Scientist: The target is a DUF4333 domain-containing protein from Microbacteriaceae: MQQRTTTTLATLTATIALAVTLSGCTVTTSTSTASSSRTVTPEAFEQVVVDALADISDATPEVDCGEDDIAIEDGAEVHCDVNTAGYDVVYDSVSTISTDGGDEYHVDVEVADQPKG

The starting binder is a nanobody: QVQLVETGGGLVQPGGSLKLSCAASGSTSSIYGMGWYRQAPGKQRELVATMENDGSTYSEDSVKGRFTISRDNAKNTVYLQMNSLKPEDTAVYYCNALNPEGFPKHYWGQGTQVTVSS

How does it sit?

Colleague: Every structure and outcome here is a computed prediction, untested by experiment. Numbering runs sequentially along each chain, with no antibody scheme.

The binder gathers around the target loop from A85 to V89. Binder G35 and N96 hydrogen bond to target Y87, while binder T50, E52, L98 and H106 lie against it. In CDR3, P100, G102 and F103 reach target Y91, D113 and V111 respectively, and framework Y37 and W108 meet target A59. This design is our first template, meaning the best so far, on which each variant is built.

Scientist: Were the binder to carry P100->F + H106->Y, how would it fare?

Colleague: Likely far worse than the template. Binder P100 rests on target V89, and binder H106 hydrogen bonds to target T84. Larger rings may not fit, but the variant has no reliable pose to show which change matters.

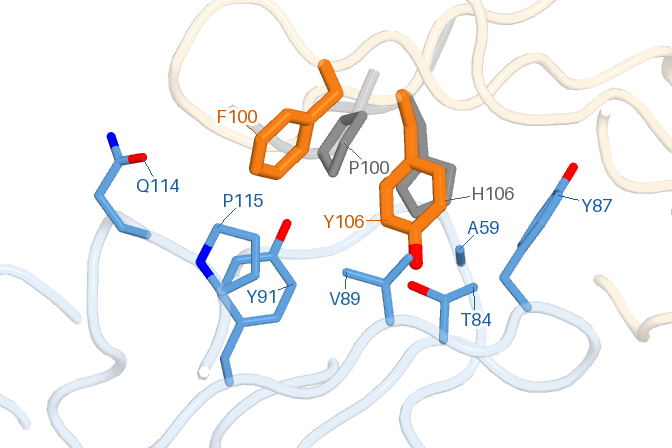
P100->F + H106->Y laid onto the template's pose, with old side chains gray, new ones orange and target residues, including T84 and V89, blue. The close-ups each come from a single predicted structure, whose polar contacts are dashed; the text follows the consensus of the predictions, so the two can differ.

Scientist: Claim: Y32->R + Y58->D makes a better binder. Agree or disagree?

Colleague: Disagree; it is predicted to bind worse. Binder Y32 lies against target V89, and binder Y58 against target G86. Charged replacements probably cover that loop less well, though their placement is uncertain.

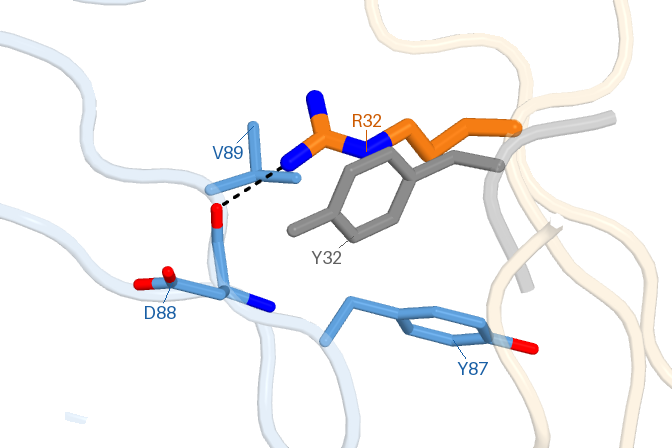
Y32->R beside target Y87, D88 and V89.

Scientist: Y32->Q + F103->V: keep or toss?

Colleague: Toss; predicted binding worsens sharply. The rings that meet target V89 and V111 both go, and no dependable arrangement emerges. Lost hydrophobic contact is a plausible cause.

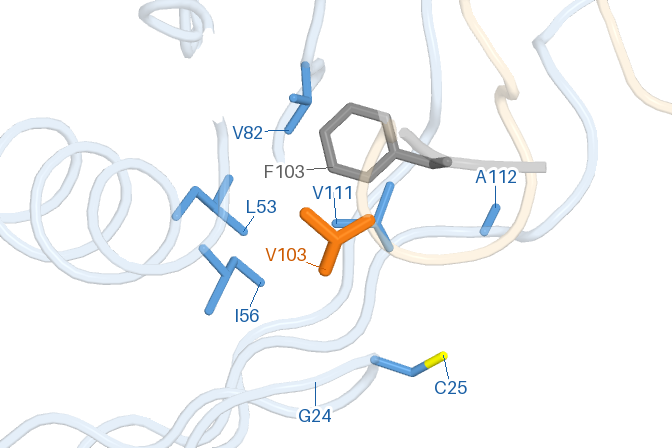
F103->V with target L53, I56, V82 and V111.

Scientist: How would E52->Q + P104->F fare?

Colleague: Likely better, so this becomes the template. Binder Q52 retains the glutamate's contacts and adds a hydrogen bond to the side chain of target D88, plausibly because a neutral amide can donate where an acid would repel. Binder P104 has no lasting contact, whereas F104 nestles against target L53, I56, S57 and V111, a largely hydrophobic patch. Either change could carry the gain. Elsewhere, binder Y32 shifts its hydrogen bond from the backbone of D88 to its side chain, binder Y37 bonds to the backbone of target T60, and binder D54 comes near the like-charged D88.

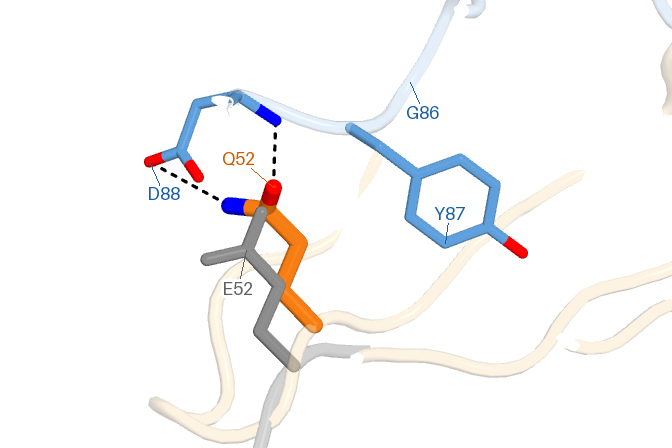
E52->Q beside target G86, Y87 and D88.

Scientist: Claim: G102->M + H106->W beats this template. Agree?

Colleague: Disagree; expected binding is weaker. Binder G102 makes a backbone hydrogen bond to target Y91, which M102 only grazes. Binder W106 adds contact with target Y87 but loses the histidine's bond to target T84, and binder F103 slips off target L53 and P61.

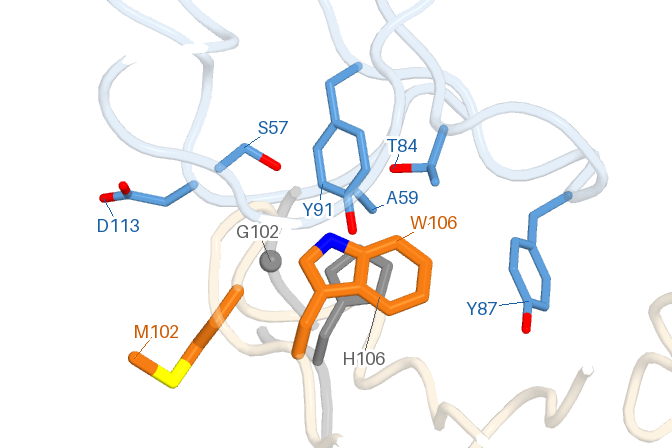
G102->M + H106->W with target A59, T84, Y87 and Y91.

Scientist: Keep or toss Y58->F + P100->L?

Colleague: Either; predicted binding is about the same, so the template stays. Binder F58 still covers target G86, suggesting the hydroxyl is dispensable. Binder L100 holds on to target V89, although positions 100 and 102 lose their backbone bonds to target Y91.

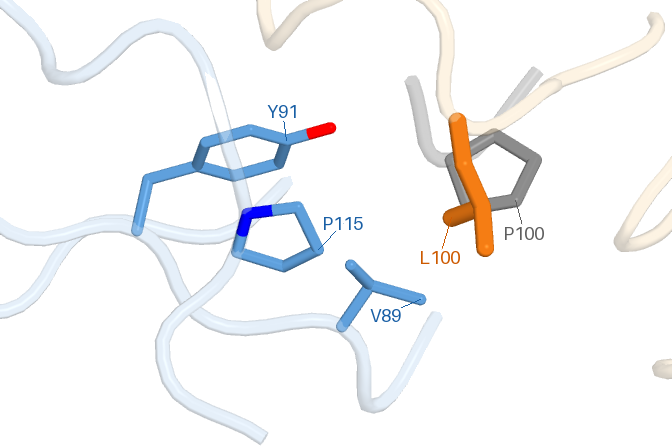
P100->L near target V89, Y91 and P115.

Scientist: What if the binder carries P100->G + G102->R?

Colleague: It likely fares worse. Both positions again lose their bonds to target Y91, and this time the contact between binder position 100 and target V89 goes too. Glycine offers no side chain and may loosen a loop that proline stiffens.

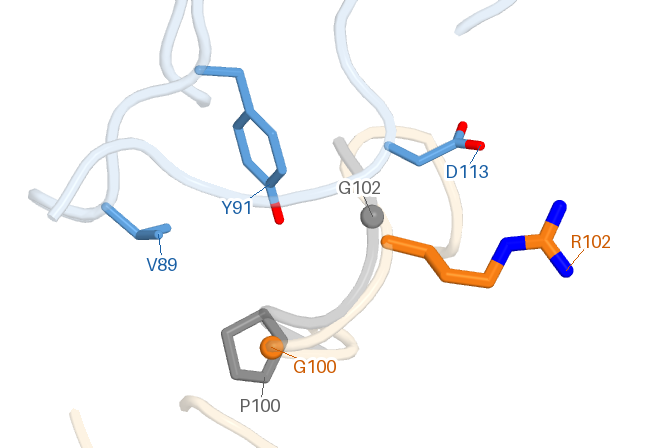
P100->G + G102->R near target V89, Y91 and D113.

Scientist: Claim: G35->L + N96->A is an improvement. Agree or disagree?

Colleague: Disagree; modelled binding is worse. Both original residues hydrogen bond to target Y87, and neither replacement stays in touch with the target. Binder Y32 and N53 pick up backbone bonds to Y87, apparently without making up the loss.

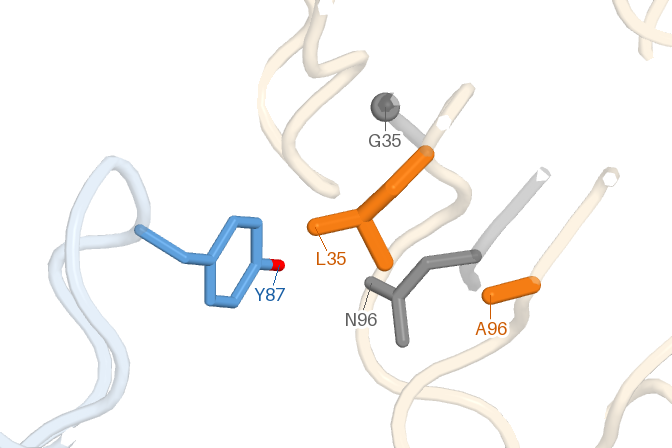
G35->L + N96->A around target Y87.

Scientist: G35->H + F104->L: keep or toss?

Colleague: Toss; it is expected to bind far worse, with no trustworthy pose. Histidine may crowd target Y87 where glycine leaves room, and leucine may cover the patch around target L53 and I56 less fully than phenylalanine.

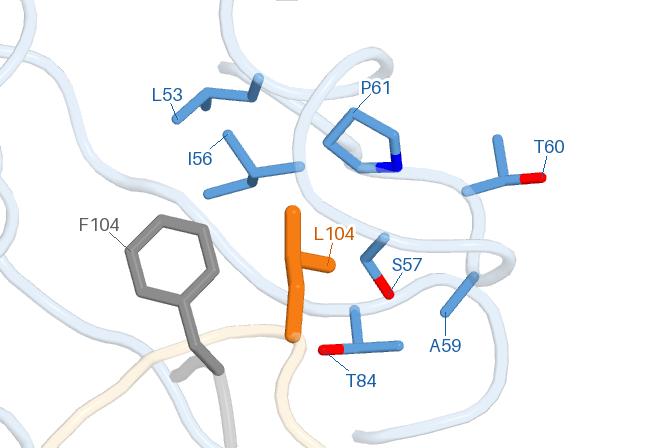
F104->L beside target L53, I56 and S57.

Scientist: How would T50->F + F103->V compare with the template?

Colleague: Likely far worse. Binder T50 hydrogen bonds to the backbone of target G86, which a phenyl ring cannot do. In this template, binder F103 spans target L53, P61, V82, N83, Y91 and V111, probably too much for valine to cover. The variant's own placement is unresolved.

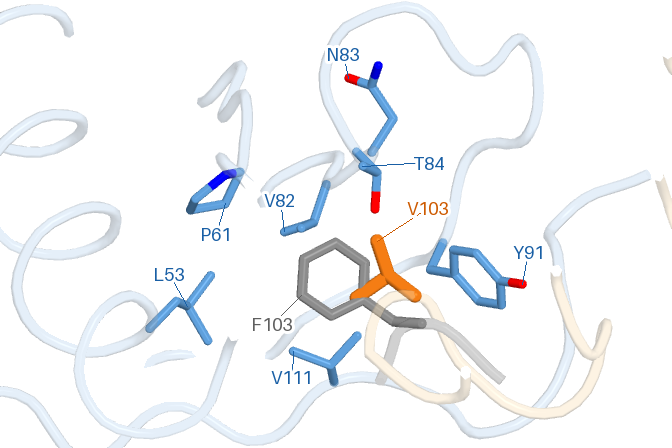
F103->V among target L53, V82, Y91 and V111.

Scientist: Claim: G33->A + Q52->F binds better. Your view?

Colleague: Disagree; the prediction is far worse. Phenylalanine cannot reproduce the hydrogen bonds from binder Q52 to target D88, and binder G33, which brushes target Y87, may lack room for a methyl. Without a settled pose, both explanations are inferences.

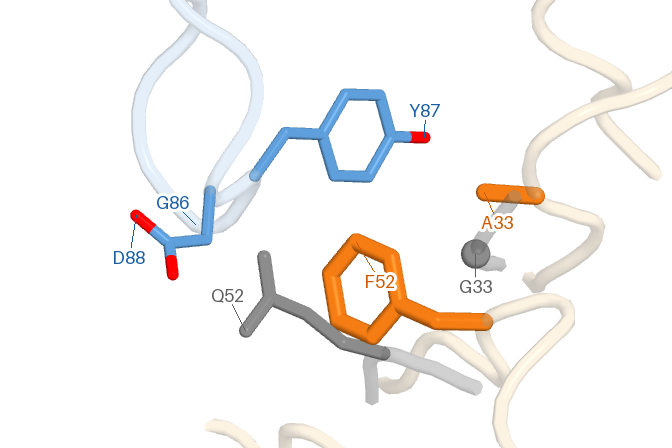
G33->A + Q52->F beside target G86, Y87 and D88.

Scientist: Keep or toss L98->T + G102->F?

Colleague: Toss; computed binding worsens. Binder L98 touches target Y87 and V89, while the shorter threonine reaches only Y87. Binder F102 gives up the backbone bond to target Y91, and binder H106 loses its bond to target T84.

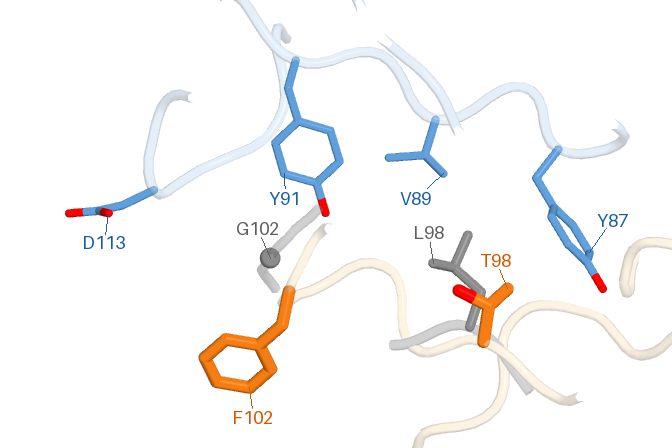
L98->T + G102->F with target Y87, V89 and Y91.

Scientist: Were it to carry S29->F + F104->P, how would it do?

Colleague: Likely worse. Binder position 29 makes no sustained contact either way, while restoring proline gives up the contacts of binder F104 with target L53, I56, S57 and V111. Since binder Q52 is still present, this suggests the ring at 104 contributes in its own right.

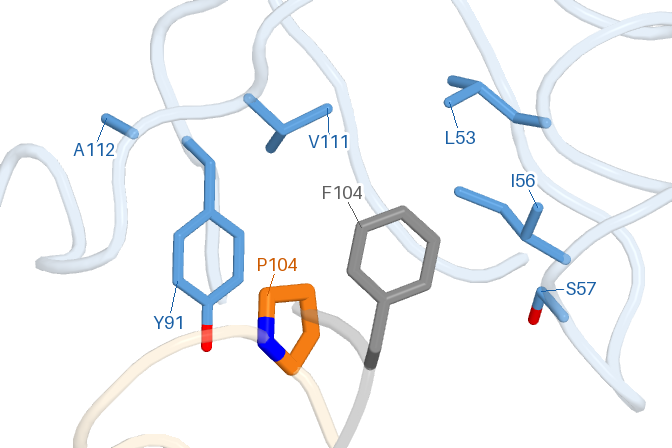
F104->P near target L53, I56, S57 and V111.

Scientist: Claim: G33->E + N96->H outdoes the template. Agree?

Colleague: Disagree; it is predicted to bind much more weakly. Both binder positions border target Y87, with N96 supplying a hydrogen bond. Bigger side chains may squeeze that tyrosine out, though no convincing pose shows it.

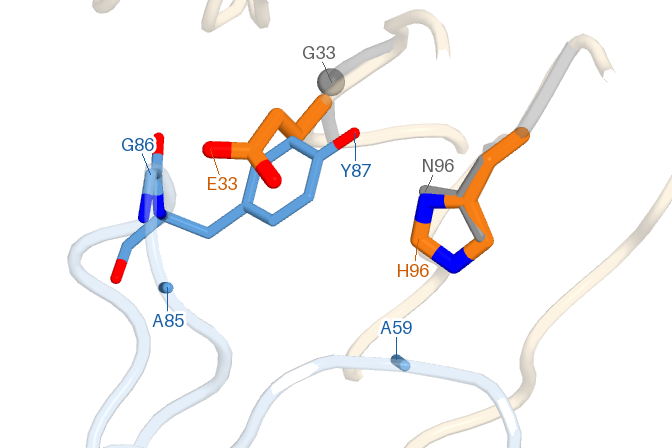
G33->E + N96->H laid onto the template's pose, near target A85, G86 and Y87.

Scientist: L98->F + F103->S: keep or toss?

Colleague: Toss; expected binding drops. Binder F98 retains target Y87 and V89 and adds T84. Binder S103 finds hydrogen bonds to the backbone of target V111, A112 and D113, but the broad contact of F103 disappears. Those polar bonds seem a poor trade for the ring.

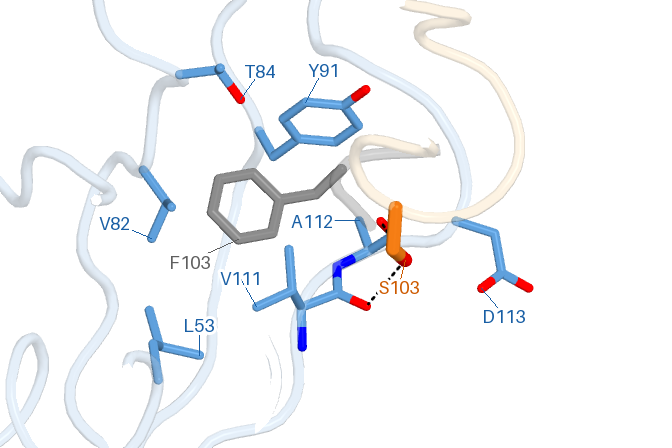
F103->S with target Y91, V111, A112 and D113.

Scientist: How would the binder fare with T50->F + E101->I?

Colleague: Likely far worse, with its position on the target unclear. Binder E101 only skims target Y91 and D113, whereas binder T50 fits against target G86 and Y87. Both variants with F50 do very poorly, which points to bulk there, though neither isolates it.

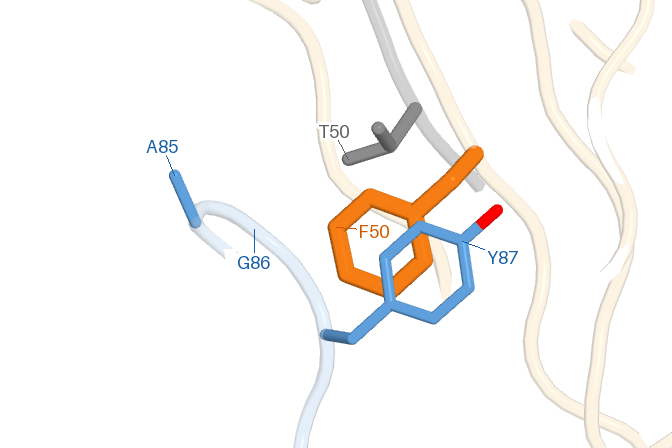
T50->F beside target A85, G86 and Y87.

Scientist: Claim: G35->P + F103->R is the better binder. Agree or disagree?

Colleague: Disagree; modelled binding is far worse and no clear pose forms. Proline lacks the backbone NH that binder G35 may offer target Y87, and arginine would bring a charge to the mostly nonpolar surface under binder F103.

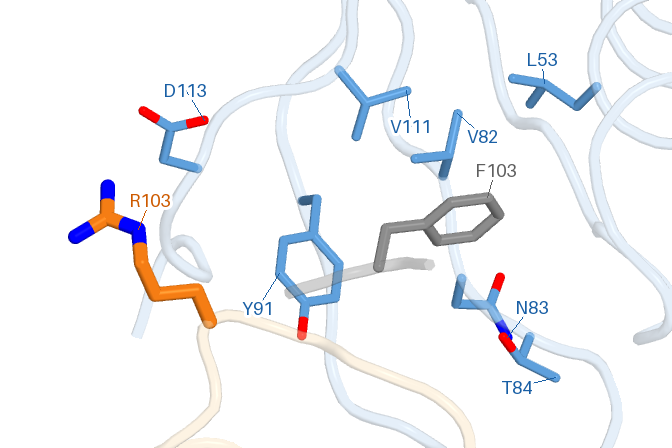
F103->R laid onto the template's pose, among target L53, V82, Y91 and V111.

Scientist: Keep or toss Y32->S + P100->V?

Colleague: Toss; predicted binding weakens. Binder Y32 and P100 both press on target V89, and neither replacement holds that contact firmly. The side chain of target D88 also loses its hydrogen bonds from binder positions 32 and 52.

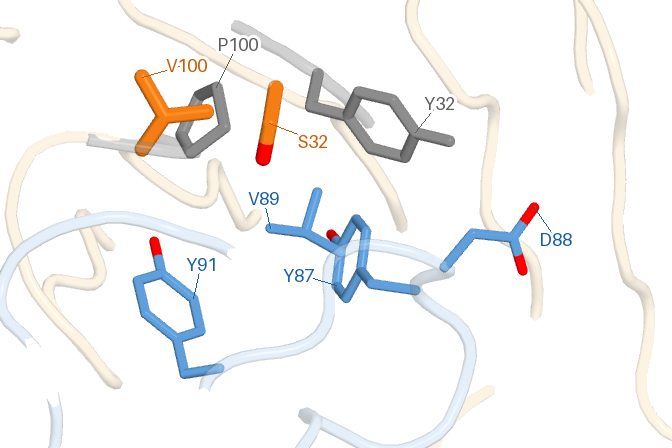
Y32->S + P100->V near target D88, V89 and Y91.

Scientist: Were the binder to carry L98->Y + H106->F, how would it fare?

Colleague: Likely far better, and it becomes the template. Binder Y98 meets target Y87 and V89, as leucine does. Binder F106 stays on target A59 and T84 without the histidine's hydrogen bond. Binder R45 gains contact with target D58, while binder G35 loses its bond to Y87 and binder F103 leaves target P61. The new rings may fill the space more snugly, but the contacts don't explain so large a gain, and neither change can take the credit alone.

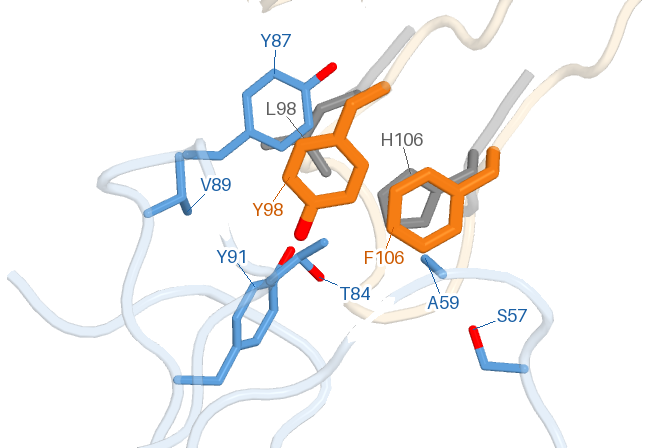
L98->Y + H106->F with target A59, T84, Y87 and V89.

Scientist: Which design is best overall?

Colleague: The one carrying E52->Q + L98->Y + P104->F + H106->F: QVQLVETGGGLVQPGGSLKLSCAASGSTSSIYGMGWYRQAPGKQRELVATMQNDGSTYSEDSVKGRFTISRDNAKNTVYLQMNSLKPEDTAVYYCNAYNPEGFFKFYWGQGTQVTVSS

It is predicted to bind far better than the start, and its interface is modelled with confidence.

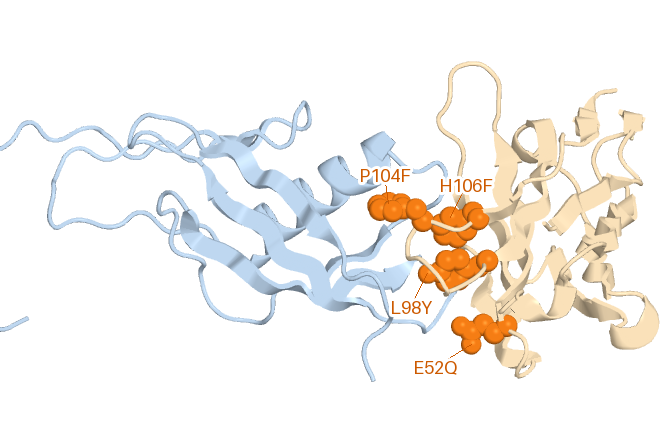
The whole final complex, with the target pale blue, the binder pale orange and side chains that differ from the start as orange spheres.

Scientist: So what does this target want from a binder?

Colleague: The predictions favor an aromatic CDR3. Binder F103 and F104 cover the hydrophobic surface around target L53 and V111, binder Y98 lies on target Y87 and V89, and binder F106 on target A59 and T84. The choice of ring may matter, since variants with tyrosine or tryptophan at 106 fall behind, each alongside another change.

Around the target loop from G86 to D88, they favor neutral hydrogen-bonding side chains at binder Y32, T50, Q52 and N96, with glycines at binder 33 and 35 leaving room. Binder position 100 seems to need contact with target V89, which proline or leucine supplies, and glycine at binder 102 suits the backbone bond to target Y91.

They disfavor bulk at binder 33, 35, 50 and 102, and losing the rings at binder 32, 103 or 104. Because the changes all come in pairs, each single-position preference remains an inference.